# Fitting a minibinder to an HPt domain

A histidine, with a phenylalanine beside it, marks the helical binding site on this target, an HPt domain-containing protein from Bacteroidota. The binder was a 68-residue miniprotein that laid two helices and their connecting loop across that site. Every structure and binding outcome here was predicted, with no experiment behind it.

Target sequence: MEPLIDFSYLNELSGGDSKYLYELLDIFLGTTPDGLVKLEQLITETDDWDATYKQAHFLKSSVGIVKIRDMHAQLMRIEDLGRKEQGKEEIKELMAKIKATFAEAHPILIAERDKHKKAAGVE

Starting binder: NSNKNYTIKKVKEAIEILKDGIEMLKDMIEDIRSGKASPIYTEADAATYALFKKYYEFLVKKYEKMLQ

Predicted starting complex, target first:
Amino acid sequence: MEPLIDFSYLNELSGGDSKYLYELLDIFLGTTPDGLVKLEQLITETDDWDATYKQAHFLKSSVGIVKIRDMHAQLMRIEDLGRKEQGKEEIKELMAKIKATFAEAHPILIAERDKHKKAAGVE
Amino acid sequence: NSNKNYTIKKVKEAIEILKDGIEMLKDMIEDIRSGKASPIYTEADAATYALFKKYYEFLVKKYEKMLQ
């Protein structure tokens, strides 16, 4: 069964260094929640396909490093549909799934960041 | 194969992901600052993305050193 968050990948990239893990997670948490809100606004409030696919592409890169179940593939599909300027209903369905998955992962990632902040002695 | 070879493969993959993200952040920043981007973006967004682009560049440099 696939884990919600791939912590082994993240630890391997960081070499287990808590300062590095804190910085990676802090960067992710500083941009990805707001980035998802922006993506949803583009989808629901605009017909700007170009901005939609670019925002999805950036978020795909973010979850390529901090790997959360299904989100990379879902964002890749939103990007593909946005480039083709089609499939708005499918994009909305994918956005809802991404939001639900991230709502589950978000507090876990916050706790993980705070754990490494403490371990690294970062105030 | 070995844990070292697996780690090297994952670091190389991360570098490519980060470089791809850097190029997209560059494009997004240019779109916002030129007035081409959707009006829901602001200069604060561009400044934030510029900061994250610098962090991604730092990570690429760090990972490339790990492979040497």

Each mutant was built on the baseline, the best design up to that point, and compared with it.

## The helices and their connecting loop

The variant with L to V at position 25 and K to V at position 62 lost a great deal of predicted affinity. Binder residue 25, in the first helix, still met target F58, and residue 62, in the second, still met target Y20. Shorter, branched valines may have filled these places less well, and they favor helices less, but neither mutation could be blamed alone.

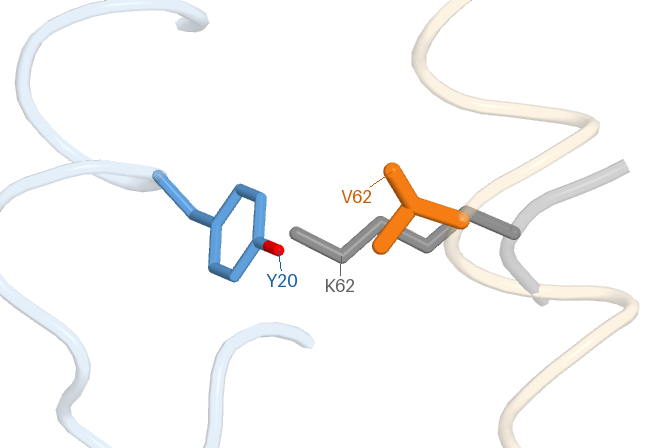
K to V at binder position 62 beside target Y20, with the old side chain gray, the new one orange and target residues blue. The close-ups each come from a single predicted structure, whose polar contacts are dashed; some don't hold up in repeat predictions, and the text doesn't count them.

Checked in silico, K to P at position 62 looked like a downgrade. The lysine had rested against target Y20, which proline only grazed. Like valine, proline lacks lysine's reach and charge and suits a helix poorly, any of which could have mattered.

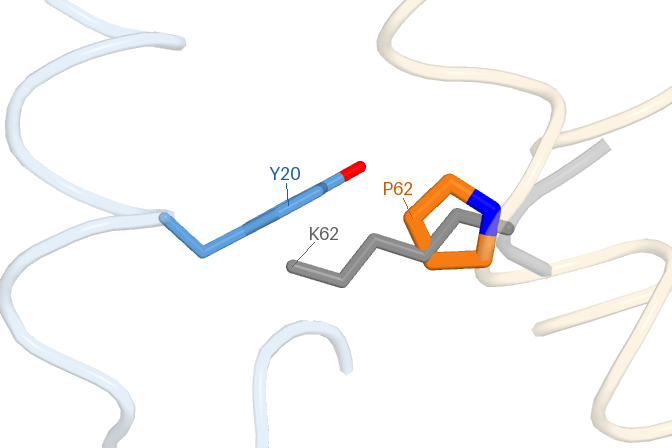
K to P at binder position 62, with target Y20.

The predicted effect of S to T at position 38 was that binding neither strengthened nor weakened. Either residue in this loop position merely brushed target L42, T46, D48 and A51, so the added methyl group apparently had little to do.

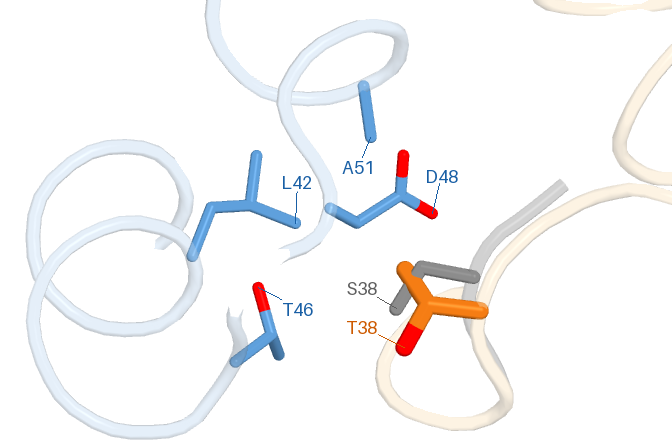
S to T at binder position 38, with target L42, T46, D48 and A51.

Introducing D to S at position 31 brought a decline in predicted binding. This first-helix aspartate had formed a salt bridge with target K54 while lying near the like-charged target D50. Serine removed both interactions and hardly reached K54, suggesting that the attraction had outweighed the repulsion.

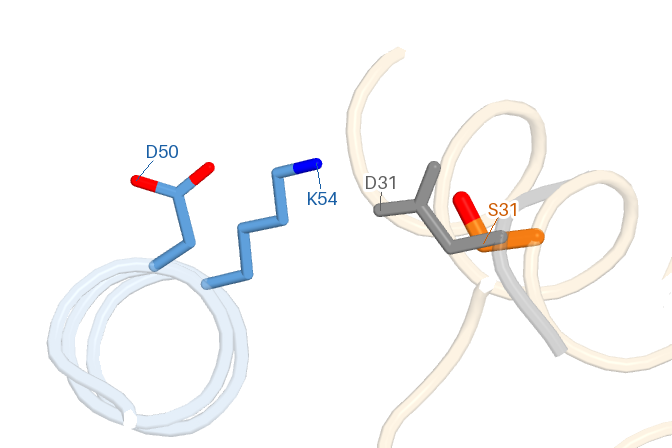
D to S at binder position 31, with target D50 and K54.

When F to W at position 52 went into the binder, predicted affinity rose. From the second helix, phenylalanine had lain against target G30 and T31. Tryptophan left G30 but spanned target T31, D34, G35 and F58. Glycine leaves room on a helix surface, and the broader ring plausibly filled that space while reaching an aromatic partner. This mutant became the baseline.

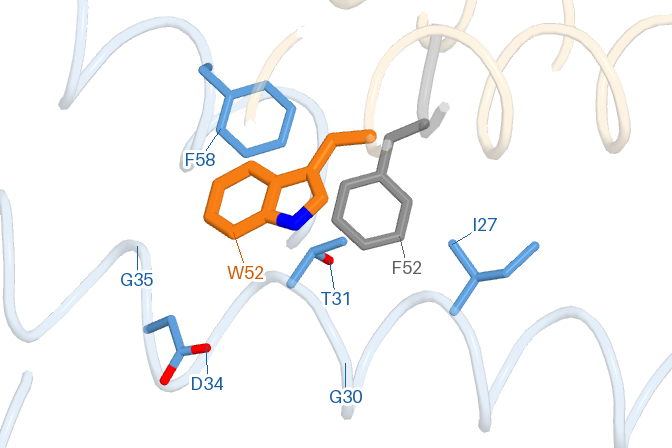
F to W at binder position 52, with target I27, G30, T31, D34, G35 and F58.

## The first helix opposite the histidine

The variant with G to Q at position 21 lost much of its predicted affinity. Glycine had scarcely met target F58 and S61, whereas glutamine hydrogen-bonded to target H57 and pressed against H57 and S61. The binder shifted, and its K10, A14 and I17 lost their respective contacts with target Y9, L13 and S61. In this baseline, making room for glutamine seemed to cost packing along the helix.

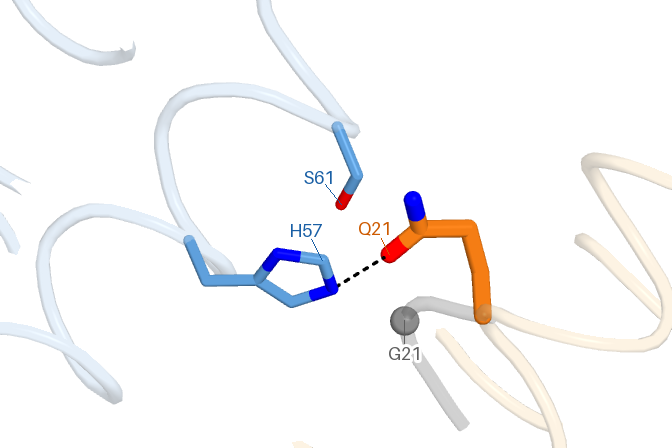
G to Q at binder position 21, with target H57 and S61.

Computationally, G to Q at position 21 together with I to V at position 40 looked like a severe downgrade. Glutamine now hydrogen-bonded to target S61. Loop residue 40 traded target Q41 and T46 for L42 and a backbone hydrogen bond with K38. The binder moved again, drawing its I17 and L18 away from target I65. Since glutamine alone had done similar harm, it was the likelier cause.

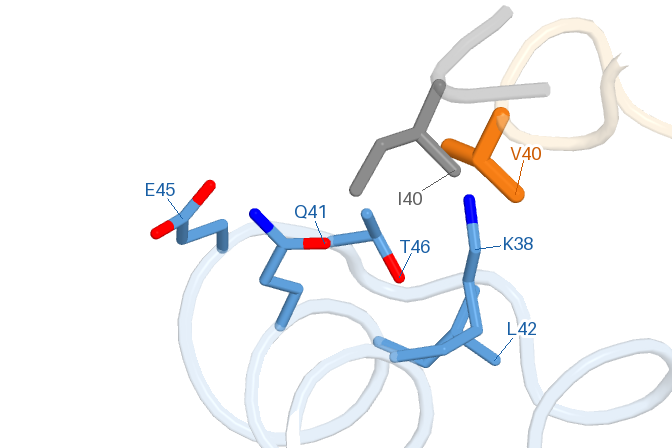
I to V at binder position 40, with target K38, Q41, L42, E45 and T46.

## The hydrophobic patch and its borders

The effect of A to V at position 14 with Y to D at position 55 was predicted to be stronger binding. In the first helix, alanine had touched only target L13, while valine reached Y9, L13 and I65, a nonpolar cluster suited to its extra methyl groups. In the second helix, aspartate kept tyrosine's contact with target I27. Fuller packing around valine was a plausible explanation, although the mutations were never separated. Both were carried into the new baseline.

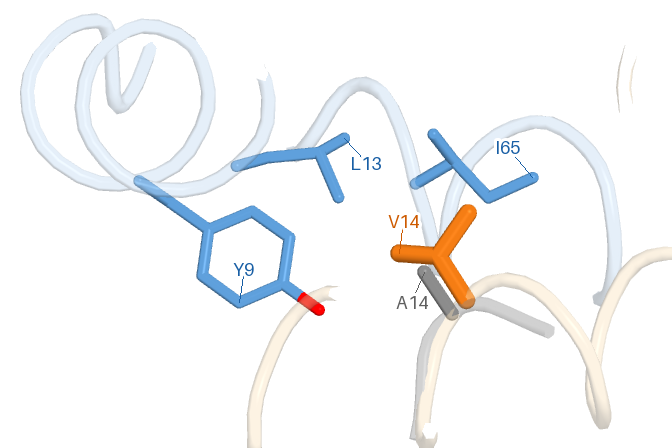
A to V at binder position 14, with target Y9, L13 and I65.

Introducing Y to F at position 63 gave no appreciable shift in modelled binding. Both rings sat against target L13 and Y20 from the second helix, so the hydroxyl appeared dispensable.

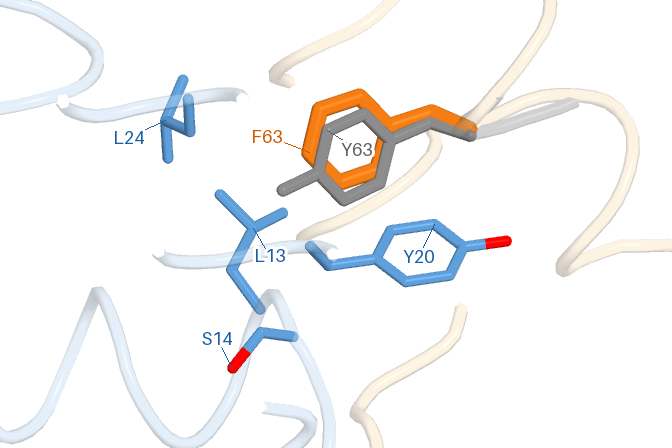
Y to F at binder position 63, with target L13, S14, Y20 and L24.

With K to I at position 10 and G to Q at position 21, predicted affinity held. Isoleucine gave up the first-helix lysine's salt bridge to target E12, kept its packing on Y9 and E12, and added L13. Glutamine lay against target F58 and S61, hydrogen-bonding to S62 and the F58 backbone. This time the binder stayed in place, suggesting that glutamine's cost depended on the surrounding sequence.

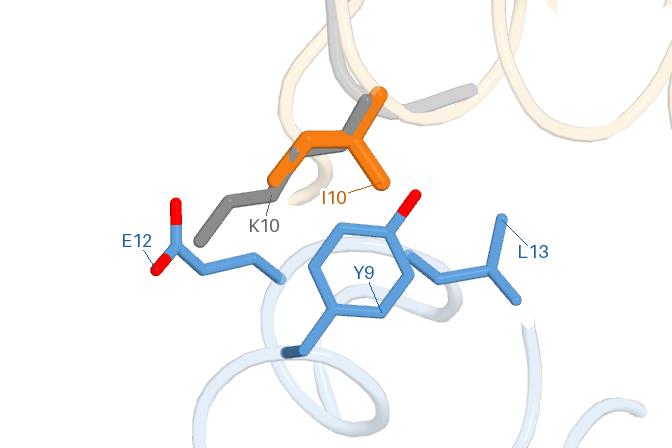
K to I at binder position 10, with target Y9, E12 and L13.

The variant with K to I at position 10 and Y to F at position 63 kept its predicted affinity. Phenylalanine preserved the ring contacts with target L13 and Y20. Isoleucine again exchanged the salt bridge for contact with target L13, perhaps an even trade.

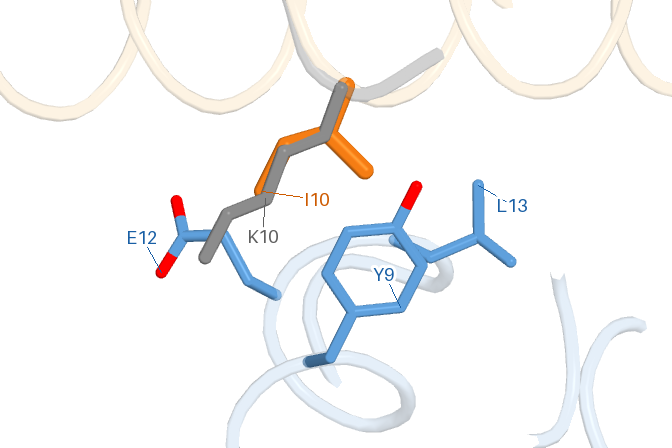
K to I at binder position 10 in the mutant also carrying F63, with target Y9, E12 and L13.

Checked in silico, T to Q at position 7 looked like a wash. Near the start of the first helix, threonine had skimmed target E12, and the longer glutamine hydrogen-bonded to the backbone of target L13. At the interface's edge, such a bond may simply have replaced one to water.

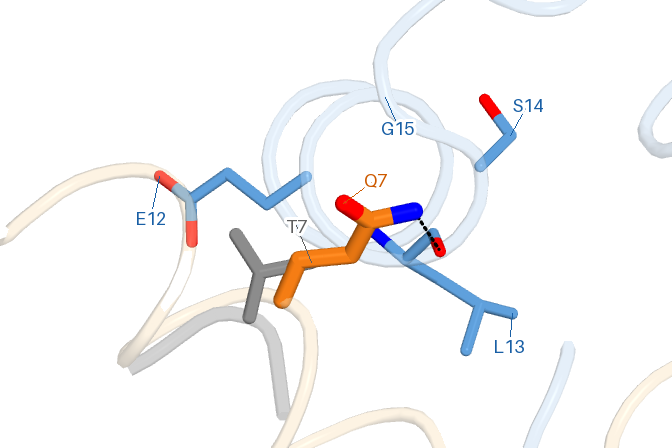
T to Q at binder position 7, with target E12, L13, S14 and G15.

The expected effect of T to Q at position 7 with G to Q at position 21 was little change in binding. The glutamines repeated their hydrogen bonds, Q7 to the target L13 backbone and Q21 to target S62 and the F58 backbone. Binder V14 lost target Y9 and binder W52 lost target G35, possibly offsetting any gain.

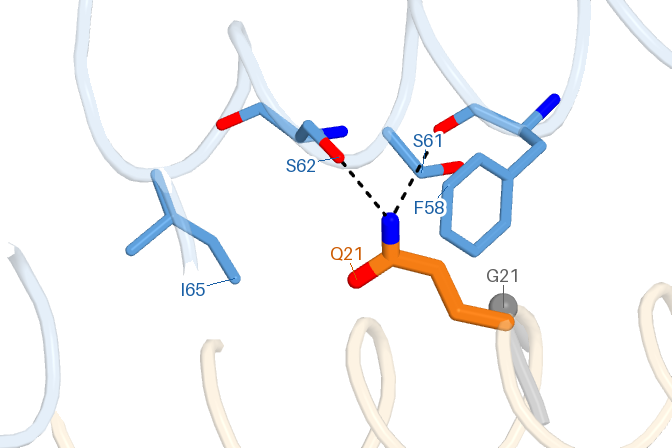
G to Q at binder position 21, with target F58, S61, S62 and I65.

## The loop and the flanking helix contacts

Introducing I to V at position 40 alone left predicted binding about where it was. Both side chains leaned on target T46, so this loop position seemed not to need isoleucine's extra carbon.

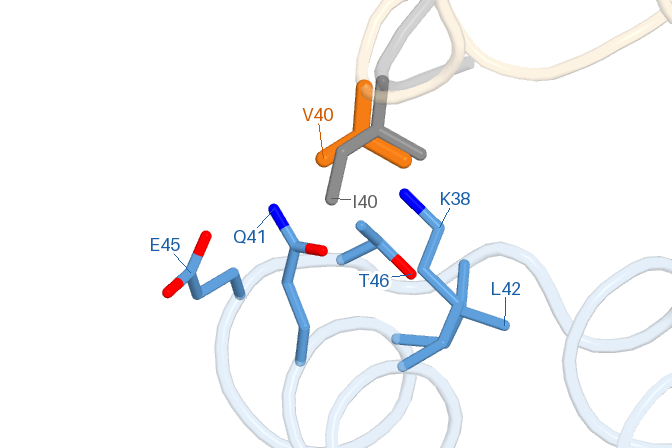
I to V at binder position 40, with target K38, Q41, L42, E45 and T46.

When D to P at position 27 and L to I at position 59 went in together, predicted affinity fell. Aspartate had formed a salt bridge with target K54, whereas proline made no lasting contact and may have strained the first helix. In the second helix, leucine had covered target L24 and I27, but isoleucine kept only I27. Either change could have contributed.

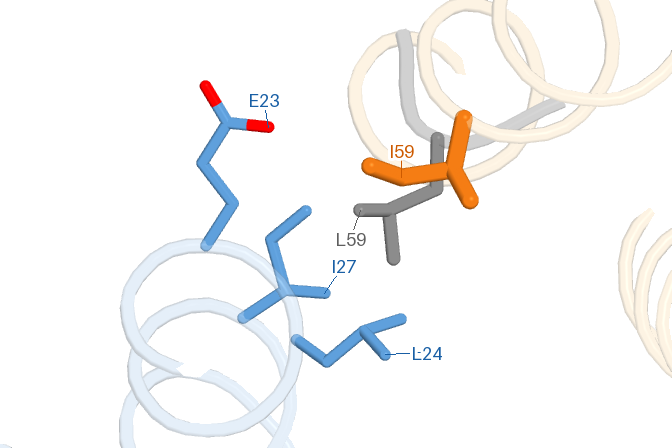
L to I at binder position 59, with target E23, L24 and I27.

The variant with only K to I at position 10 retained its predicted affinity. The salt bridge to target E12 went, while isoleucine touched target L13 and binder T7 hydrogen-bonded to E12. These new contacts may have covered the loss.

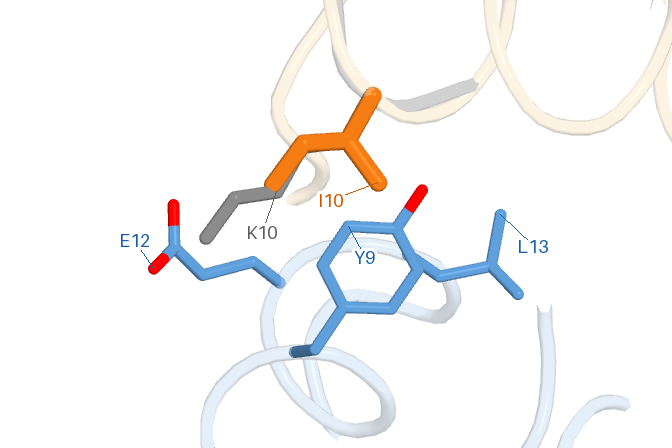
K to I alone at binder position 10, with target Y9, E12 and L13.

## What the target asks of a binder

The best design carried A to V at position 14, F to W at position 52 and Y to D at position 55. It was predicted to bind far better than the start, with a confidently modelled interface.

Final binder: NSNKNYTIKKVKEVIEILKDGIEMLKDMIEDIRSGKASPIYTEADAATYALWKKDYEFLVKKYEKMLQ

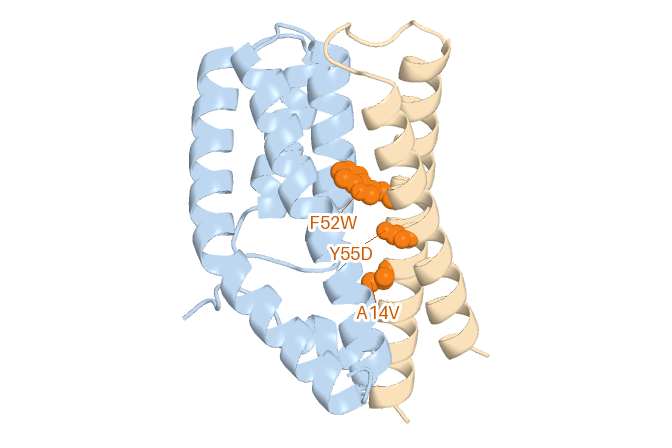
The final complex, with the target pale blue, the binder pale orange and side chains that differ from the start as orange spheres.

The predictions favored a broad aromatic at binder position 52, spanning target T31, G35 and F58. They also favored valine at 14, against target Y9, L13 and I65, though only as tested with aspartate at 55. Binder position 63 accepted either tyrosine or phenylalanine against target L13 and Y20. The best design kept leucines at 25 and 59, facing target F58 and L24 respectively.

Among charged positions, the predictions favored aspartate at binder position 31 for target K54, and lysine at 62, which finally lay along target Y20 and paired with E23. Aspartate at 27 also paired with K54, but was never changed alone. Binder positions 7, 10, 38 and 40 tolerated the mutations tried, without benefit.

The models argued against prolines in the helices and against removing the charge at position 31. Glycine remained the safer choice at position 21, where glutamine was at best neutral and at worst displaced the binder.